Designing a nanobody against an actinomycete alpha/beta hydrolase

The target is an alpha/beta hydrolase family protein from Actinomycetes.

Target sequence: MEPGTVIITVPGLRGHVEEHWQTRLAAATPNVRPVPPLGRRNPSLDERVVDLHQAIESADGPVVIVAHSGGVITTIHWAARHAESVPGRIRGALLATPPDLAAELPAEYPTLATLAGLGWLPIPLKPLPFPSIVALSSNDTLGDPVRVRAMAAAWGSRIEEIGPVGHLNPASGYGDWPQAEPLITELCTMEVPR

Starting nanobody, numbered sequentially along the chain: QVQLQESGGGLVMTGGSLRLSCAVSGRINDEYAMAWFRQAPGKEREFVSGMIIVLNYTYSADSVKDRFTISRDKTKNTVYLQMNSLKPEDTAVYYCAADKLGYNGNARSSSSYDYWGQGTQVTVSS

This is the structural model for those sequences.
């Protein structure tokens, strides 16, 4: 990890999960600043974007964003709304297993109609103004690989193929994800784009 | 294997319109992006318009976004560029490109595209 870089973790729609790899990363690594999870019963995109923006503005150095699932979509919306107002601030982003929002989510999550009404859809497809890596699962039921590759191409992200890891969550065996470390390290060493 | 052949270029007056065609030989499916690029003399090749098939998403460079539209006819296996309100600055060789999406993840960069046509000249006169 480069000295002075702040890592901001952006969770999906689930509430706080002790055994999630993002939670463990935050506990084990200095300079990690987690965006608080709001949970599925609060599906507000606007609050999530505000929380992310406040975390970025309050960071004492360049930022690497580490997002998972719905947190990726939060980051994409944040970038569409705010990235131009903080030029040079984001060194890079790890965008782990984005959902494609093309089919309904499991019943414990809001419907696509609800998410659309809250502004989650359409997913912005404008190029990101910072380097990014999309971590692609080959068997994620929430993100079809063909659609995830397509979203990454629109964002200008590099794809890291991470194999058959499901949705990269504790249910798929990923309470730890040590492969995040080399990806985060790579992003921390990148030159800040203009 | 994908082969691309552009047609429809020519001379047109400022304010006029042209439609370029890109005939595709080979299989293009949801795993592909298609794009038009252009290169004026002494300049680098630049992105014009693109489509990402599975997302049903089309987009254009800011300089042409209200004037140029990319589209596709699946039955003819052909991609089009409709160019309206043409300006002398639009004079260039126009290239059709295709890429089977992998981990070279920038759909607006010419380096991401594996398949190219030979180009068609568009000249916009005053």
């Amino acid at each position: 990890m480069e000295p002075g870089t702040v890592i901001i973790t952006v969770p999906g729609l689930r509430g706080h999960v002790e055994e999630h790899w993002q939670t463990r990363l935050a506990a084990a690594t200095p300079n990690v600043r987690p965006v608080p999870p709001l949970g599925r019963r609060n599906p507000s995109l606007d609050e999530r974007v505000v929380d992310l923006h406040q975390a970025i503005e309050s960071a004492d150095g360049p930022v690497v964003i580490v997002a998972h699932s719905g947190g990726v979509i939060t980051t994409i919306h944040w970038a569409a709304r705010h990235a131009e107002s903080v030029p040079g601030r984001i060194r890079g982003a790890l965008l782990a297993t984005p959902p494609d929002l093309a089919a309904e989510l499991p019943a414990e999550y809001p419907t696509l109609a609800t998410l659309a009404g809250l502004g989650w859809l359409p997913i912005p497809l404008k190029p990101l103004p910072f380097p990014s890596i999309v971590a692609l699962s080959s068997n994620d039921t929430l993100g079809d690989p063909v659609r995830v590759r397509a979203m990454a191409a629109a964002w200008g992200s590099r794809i890291e193929e991470i194999g058959p890891v499901g949705h990269l969550n504790p249910a798929s065996g990923y309470g730890d994800w040590p492969q995040a470390e080399p990806l985060i390290t790579e992003l921390c060493t990148m030159e800040v784009p203009r | 294997q994908v082969q691309l052949q552009e047609s429809g270029g020519g001379l047109v007056m400022t304010g006029g319109s042209l439609r370029l065609s890109c005939a595709v030989s080979g299989r293009i499916n949801d795993e592909y992006a298609m794009a038009w690029f252009r290169q004026a003399p002494g300049k680098e090749r630049e992105f014009v318009s693109g489509m990402i098939i599975v997302l049903n998403y089309t987009y254009s460079a800011d300089s042409v976004k209200d004037r140029f539209t990319i589209s596709r006819d699946k039955t003819k296996n052909t991609v089009y560029l409709q160019m309206n309100s043409l300006k002398p600055e639009d004079t260039a060789v126009y290239y059709c490109a295709a890429d089977k999406l992998g981990y070279n993840g920038n759909a607006r960069s010419s380096s991401s595209y594996d398949y190219w046509g030979q180009g068609t000249q568009v000249t916009v006169s005053s």

All structures and binding outcomes here are computational estimates, and none has been measured.

The first variant carries two replacements in the binder's CDR3, G105L and N106L. Against the target, the pair makes for a much worse predicted binder than the starting design. Originally, G105 grazes target A152, A153, G156 and S157, while N106 rests against G156. The variant cannot be placed reliably on the target. Two leucines may be too bulky here, or the loop may need the flexibility of glycine, but their effects cannot be separated. The starting design remains the current lead.

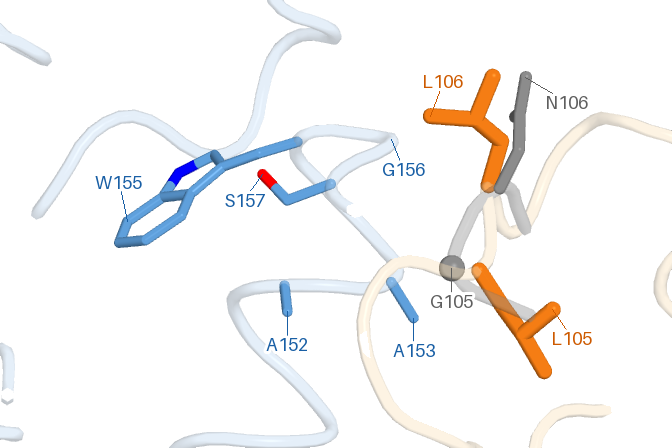
G105L and N106L are laid onto the earlier pose near target A152, A153 and W155 to S157, with old side chains gray, new ones orange and target residues blue. Here and below, any dashes link polar atoms that lie close in one sampled model; the discussion ignores those that don't recur across predictions.

Under I52V, in CDR2, predicted affinity for the target goes down sharply. The binder's I52 lies against A150 and A154, a turn apart on a target helix. Valine, shorter by one carbon, keeps A150 but loses A154. Alanines offer only small methyl groups, so the binder probably has to supply the reach. The replacement is dropped.

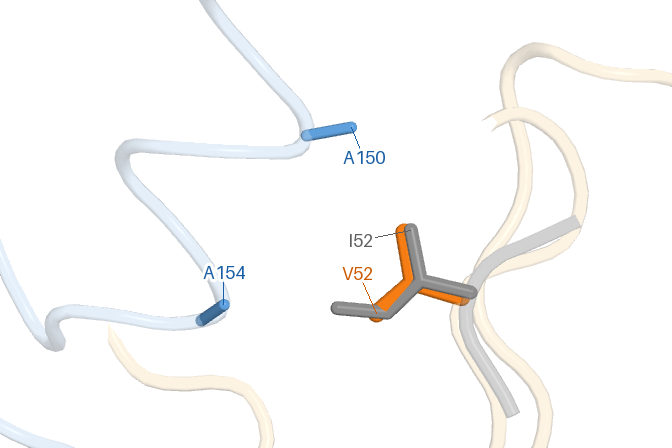
I52V is shown with target A150 and A154.

Binding after L55I in CDR2 and G102R in CDR3 is predicted to be much weaker. The binder's L55 contacts target L125, A150 and M151, and isoleucine gives up M151. R102 only brushes target R149, and loses glycine's faint contact with I159. Elsewhere, binder I52, Y57 and N104 gain contacts with target A153, A154 and R158, respectively. Poorer hydrophobic packing or two neighboring positive charges could outweigh those gains, so neither replacement can be blamed alone. Both are dropped.

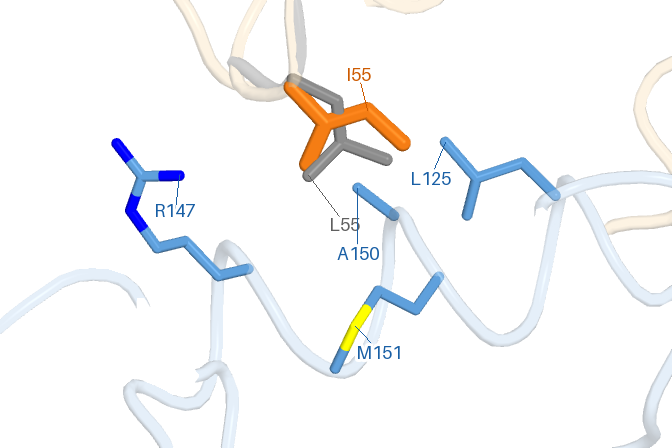
L55I is shown with target L125, R147, A150 and M151.

The predicted effect of I52L on binding, judged against the current lead, is an improvement. Leucine touches the same target residues as isoleucine, A150 and A154, but binder L55 now also meets target R147, and binder L101 meets target R149. Leucine has the same size as isoleucine and branches farther from the backbone, which may let the surrounding loops settle more closely onto the helix. This variant becomes the current lead.

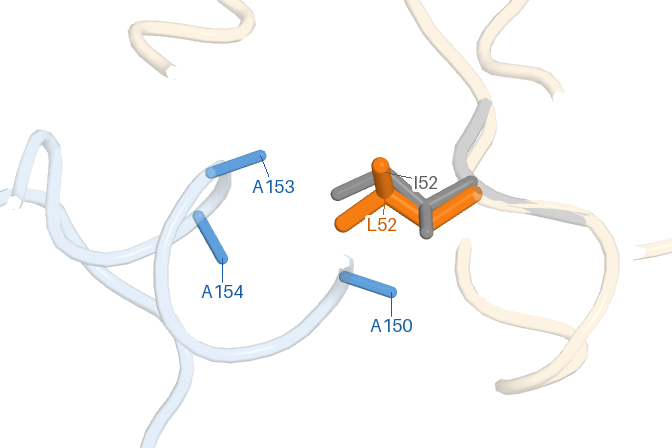
I52L is shown with target A150, A153 and A154.

In a word, the prediction for G102L is worse. Where the binder's glycine only skims target R149 and I159, leucine presses against R149 and forms a backbone hydrogen bond to it. However, the neighboring L101 loses its own contact with R149. The new interaction seems to come at the expense of a more useful one, which is why a replacement must be read together with its neighbors. G102 stays.

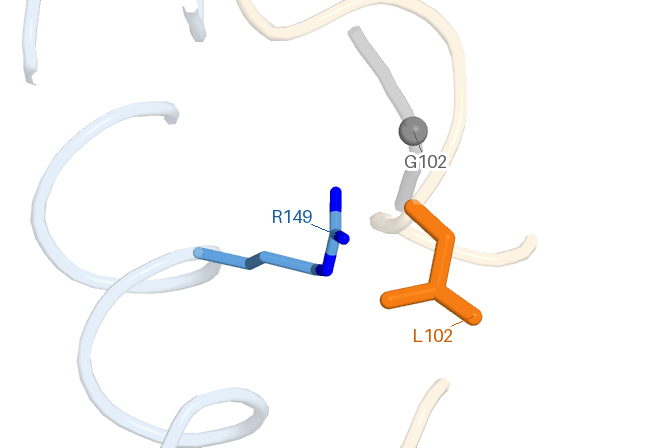
G102L is shown with target R149.

Against the target, Y103R in CDR3 makes for a better predicted binder. In the current lead, Y103 lies along a target strand, touching I159 and E161, with a backbone-to-backbone hydrogen bond to I159 and another hydrogen bond to E161. Arginine makes only glancing contact with R158, I159 and E161. Attraction to the negative E161 is conceivable, but the contacts do not explain the gain. The current lead now carries L52 and R103.

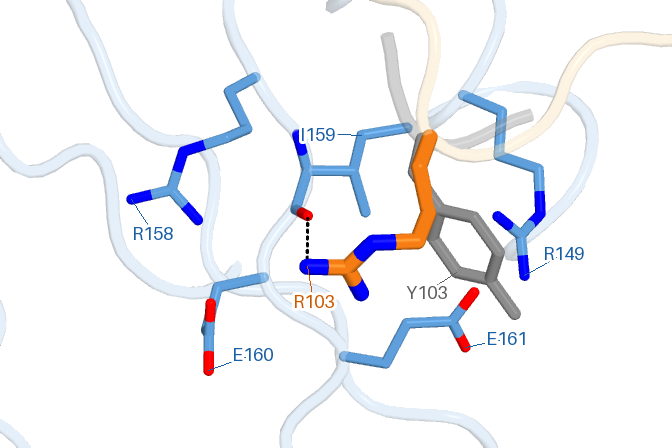
Y103R is shown with target R149 and R158 to E161.

Under R108D, also in CDR3, modelled affinity falls steeply. The binder's R108 rests on P127 in a target loop, whereas aspartate finds no lasting partner. Proline is uncharged, so arginine probably contributes by laying its long side chain and flat tip against the ring. Aspartate shortens that reach and also reverses the charge. R108 is retained.

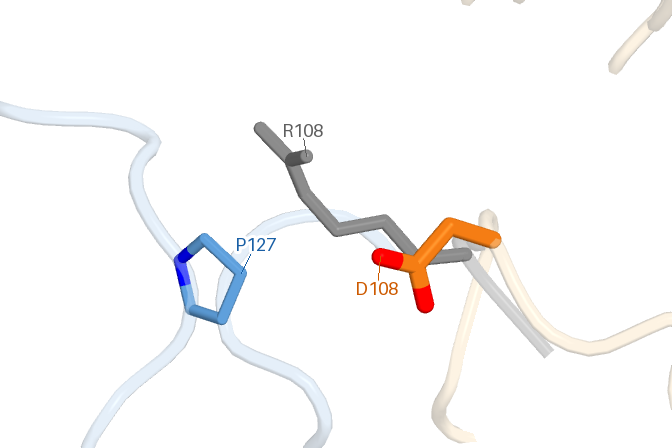
R108D is shown with target P127.

Binding after L52H is expected to be far weaker. The binder's leucine covers target A150 and A154, but with histidine no dependable bound arrangement emerges. A rigid, polar ring is plausibly a poor partner for two methyl groups, which cannot satisfy its hydrogen-bonding nitrogens. The current lead keeps L52.

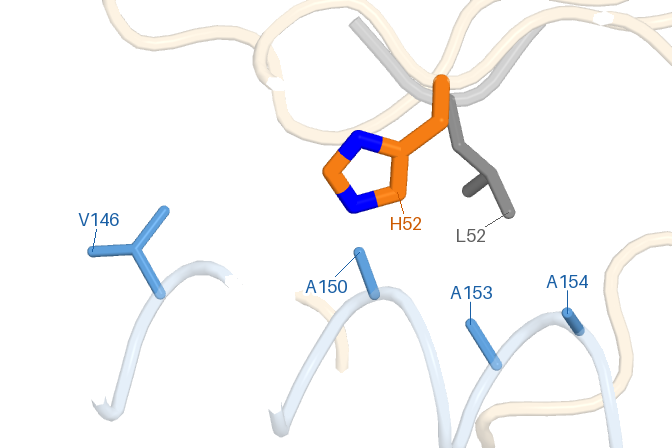
L52H is laid onto the earlier pose, with target V146, A150, A153 and A154.

The computed effect of L101S on binding, relative to the current lead, is a reduction. In CDR3, L101 touches both R149 and A150 of the target helix, and serine holds on to A150 alone. Although arginine is charged at its tip, its stem is hydrocarbon and can pack against leucine. A small polar residue likely forfeits that benefit, and the replacement is not kept.

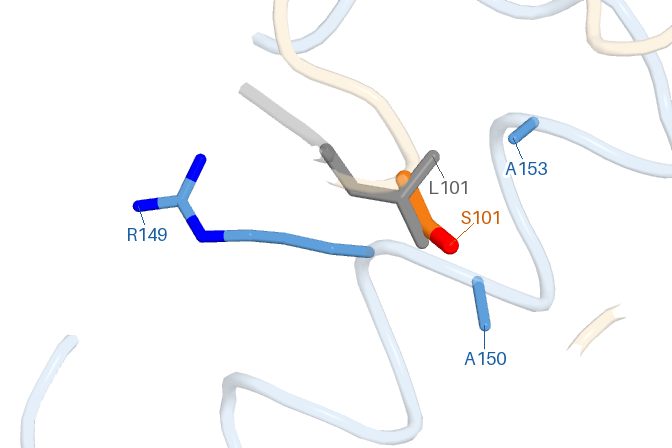
L101S is shown with target R149, A150 and A153.

For D30N, in CDR1, the one-word prediction is neutral. Aspartate and asparagine at this binder position both make only marginal contact with target V146. Removing the negative charge while preserving the shape has little apparent effect, as suits a residue at the rim of the interface. The current lead keeps D30.

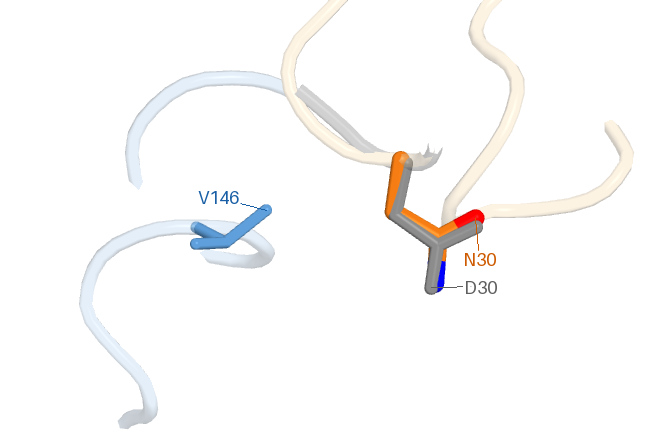
D30N is shown with target V146.

Against the target, L101D makes for a far worse predicted binder. Leucine's packing against target R149 and A150 gives way to a faint contact with R149. One might expect aspartate to form a salt bridge with that arginine, but none appears. As with serine, nonpolar surface is lost, and placing a charge near the helix may add the cost of stripping away its water. L101 stays.

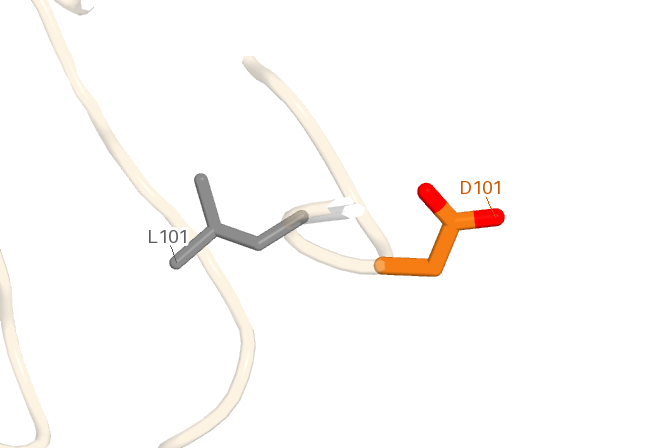
L101D is shown with the old binder laid onto the new pose, and no target residue lies close enough to be drawn.

Under R103I and G105S together, predicted affinity goes up. In place of arginine's loose contacts, the binder's I103 sits against target I159 and E161 and restores the backbone-to-backbone hydrogen bond with I159. Meanwhile, S105 gives up the backbone hydrogen bond that G105 makes with target G156 in the current lead, and lightly touches A152, A153 and S157. Isoleucine favors an extended backbone and may suit the target strand, but the gain can only be credited to the pair. The current lead now carries L52, I103 and S105.

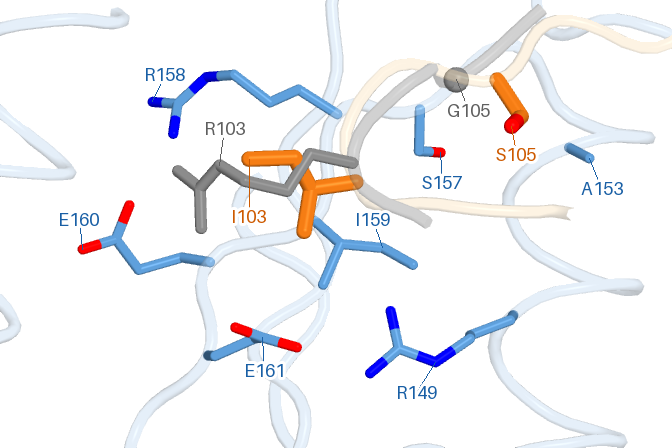
R103I and G105S are shown with target R149, A153 and S157 to E161.

Binding after S105L and R108K is modelled as much weaker. The binder's L105 leans on target A153, where serine is only in light contact, and binder A107 loses both its packing and its backbone hydrogen bond with A153. K108 keeps the positive charge but not the contact with target P127. Leucine may be crowding out A107, and lysine lacks arginine's flat tip; either or both could cause the decline. Neither is carried forward.

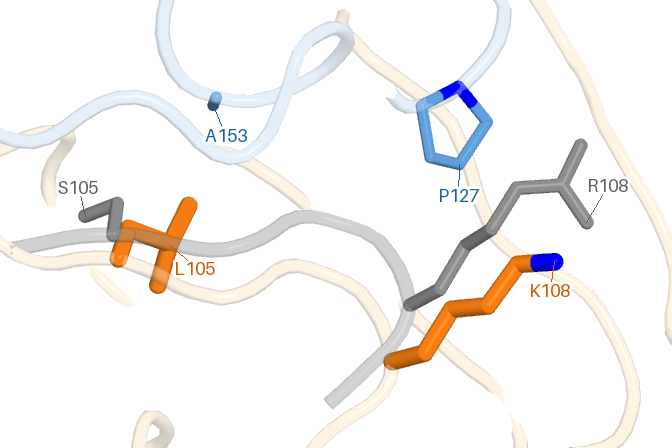
S105L and R108K are shown with target P127 and A153.

The predicted effect of L52W, set against the current lead, is a large reduction in binding. The binder's leucine fits against target A150 and A154, whereas the tryptophan variant has no convincing placement on the target. Hydrophobicity alone is evidently not enough, and the large ring system probably needs more room than the helix leaves. L52 is retained.

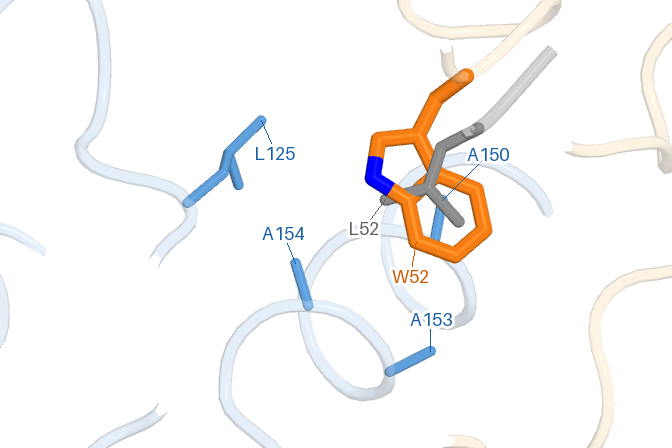
L52W is shown with target L125, A150, A153 and A154.

Summed up in a word, the prediction for I103L is neutral. Both binder residues contact target I159 and E161, and both preserve the backbone hydrogen bond with I159. Unlike position 52, this site appears indifferent to where the side chain branches, so isoleucine's particular backbone preference is unlikely to be essential. I103 stays in the current lead.

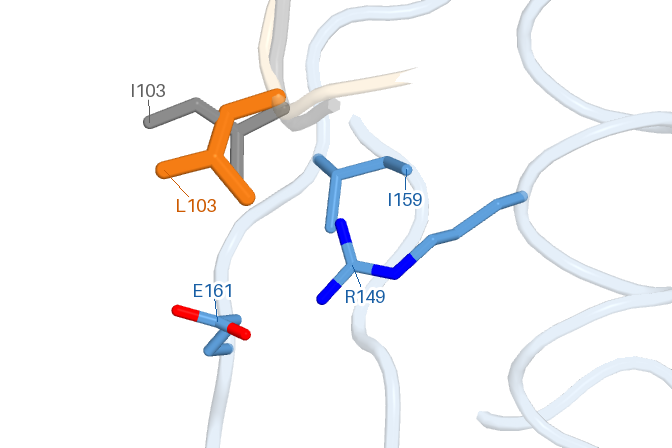
I103L is shown with target R149, I159 and E161.

Against the target, L101Q makes for a much worse binder in the prediction. With leucine, the binder packs against target R149 and A150; with glutamine, its position on the target becomes uncertain. Glutamine has ample length, so taken with serine and aspartate, it suggests that this site needs nonpolar character as well as reach. The replacement is dropped.

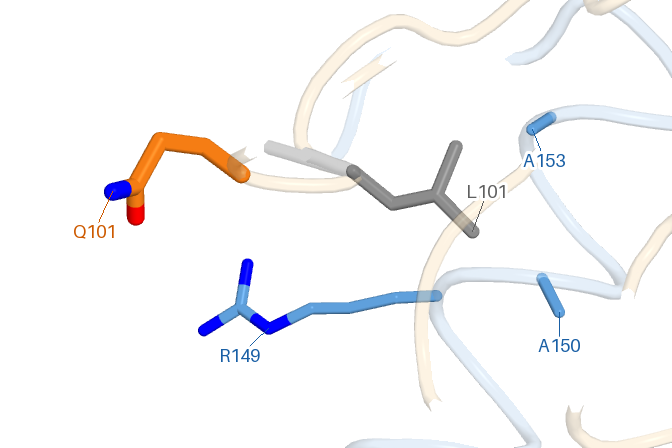
L101Q is laid onto the earlier pose, with target R149, A150 and A153.

Under L52A, expected affinity drops a long way. The binder's leucine spans target A150 and A154, while alanine scarcely reaches A150 and misses A154. As with valine, the side chain is probably too short to fill the space against the helix. The current lead is unchanged.

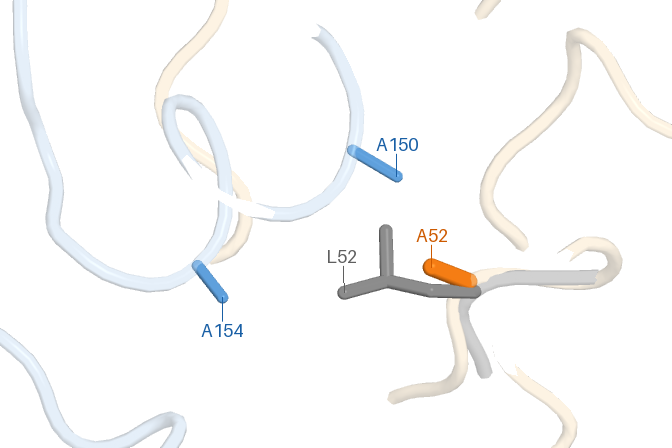
L52A is shown with target A150 and A154.

The best design overall carries I52L, Y103I and G105S relative to the start. It is predicted to bind far better than the starting nanobody, and its interface is modelled with confidence.

Final sequence: QVQLQESGGGLVMTGGSLRLSCAVSGRINDEYAMAWFRQAPGKEREFVSGMLIVLNYTYSADSVKDRFTISRDKTKNTVYLQMNSLKPEDTAVYYCAADKLGINSNARSSSSYDYWGQGTQVTVSS

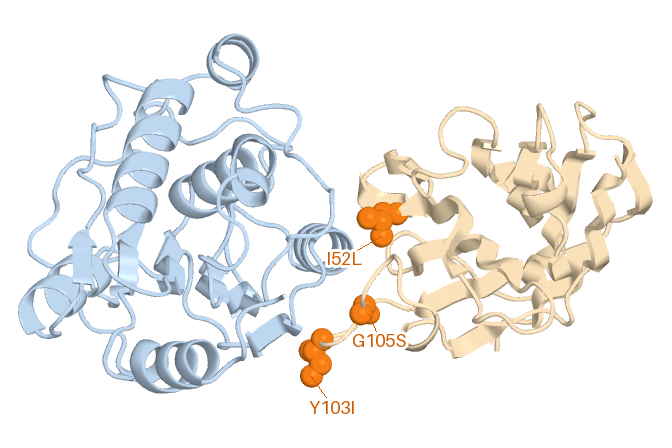
The final complex is shown with the target pale blue, the binder pale orange and the side chains that differ from the start as orange spheres.

For this target, the predictions favor close nonpolar packing on the helix from V146 to A154. Binder position 52, over target A150 and A154, does best with leucine; isoleucine is less good, and shorter or aromatic side chains are much poorer. Position 101, against target R149 and A150, favors leucine over every polar or charged residue tried. Binder L55 covers target L125, R147, A150 and M151, although it was never replaced on its own. Binder E31 on target V146, V54 on V146 and R147, and Y57 on L125 extend this surface, with their preferences untested.

Along the target strand, the predictions favor isoleucine or leucine at binder position 103, with a backbone hydrogen bond to target I159. They also favor preserving the backbone hydrogen bond from binder A107 to target A153, and keeping arginine at 108 against target P127. Glycine at 102 and a small residue at 105 look safest, though the evidence at 105 comes only from paired replacements. Position 30 accepts aspartate or asparagine. The changes to avoid are those that mismatch the size at 52, put polarity at 101, make 108 acidic, or add bulk to CDR3 that displaces a neighbor's contact.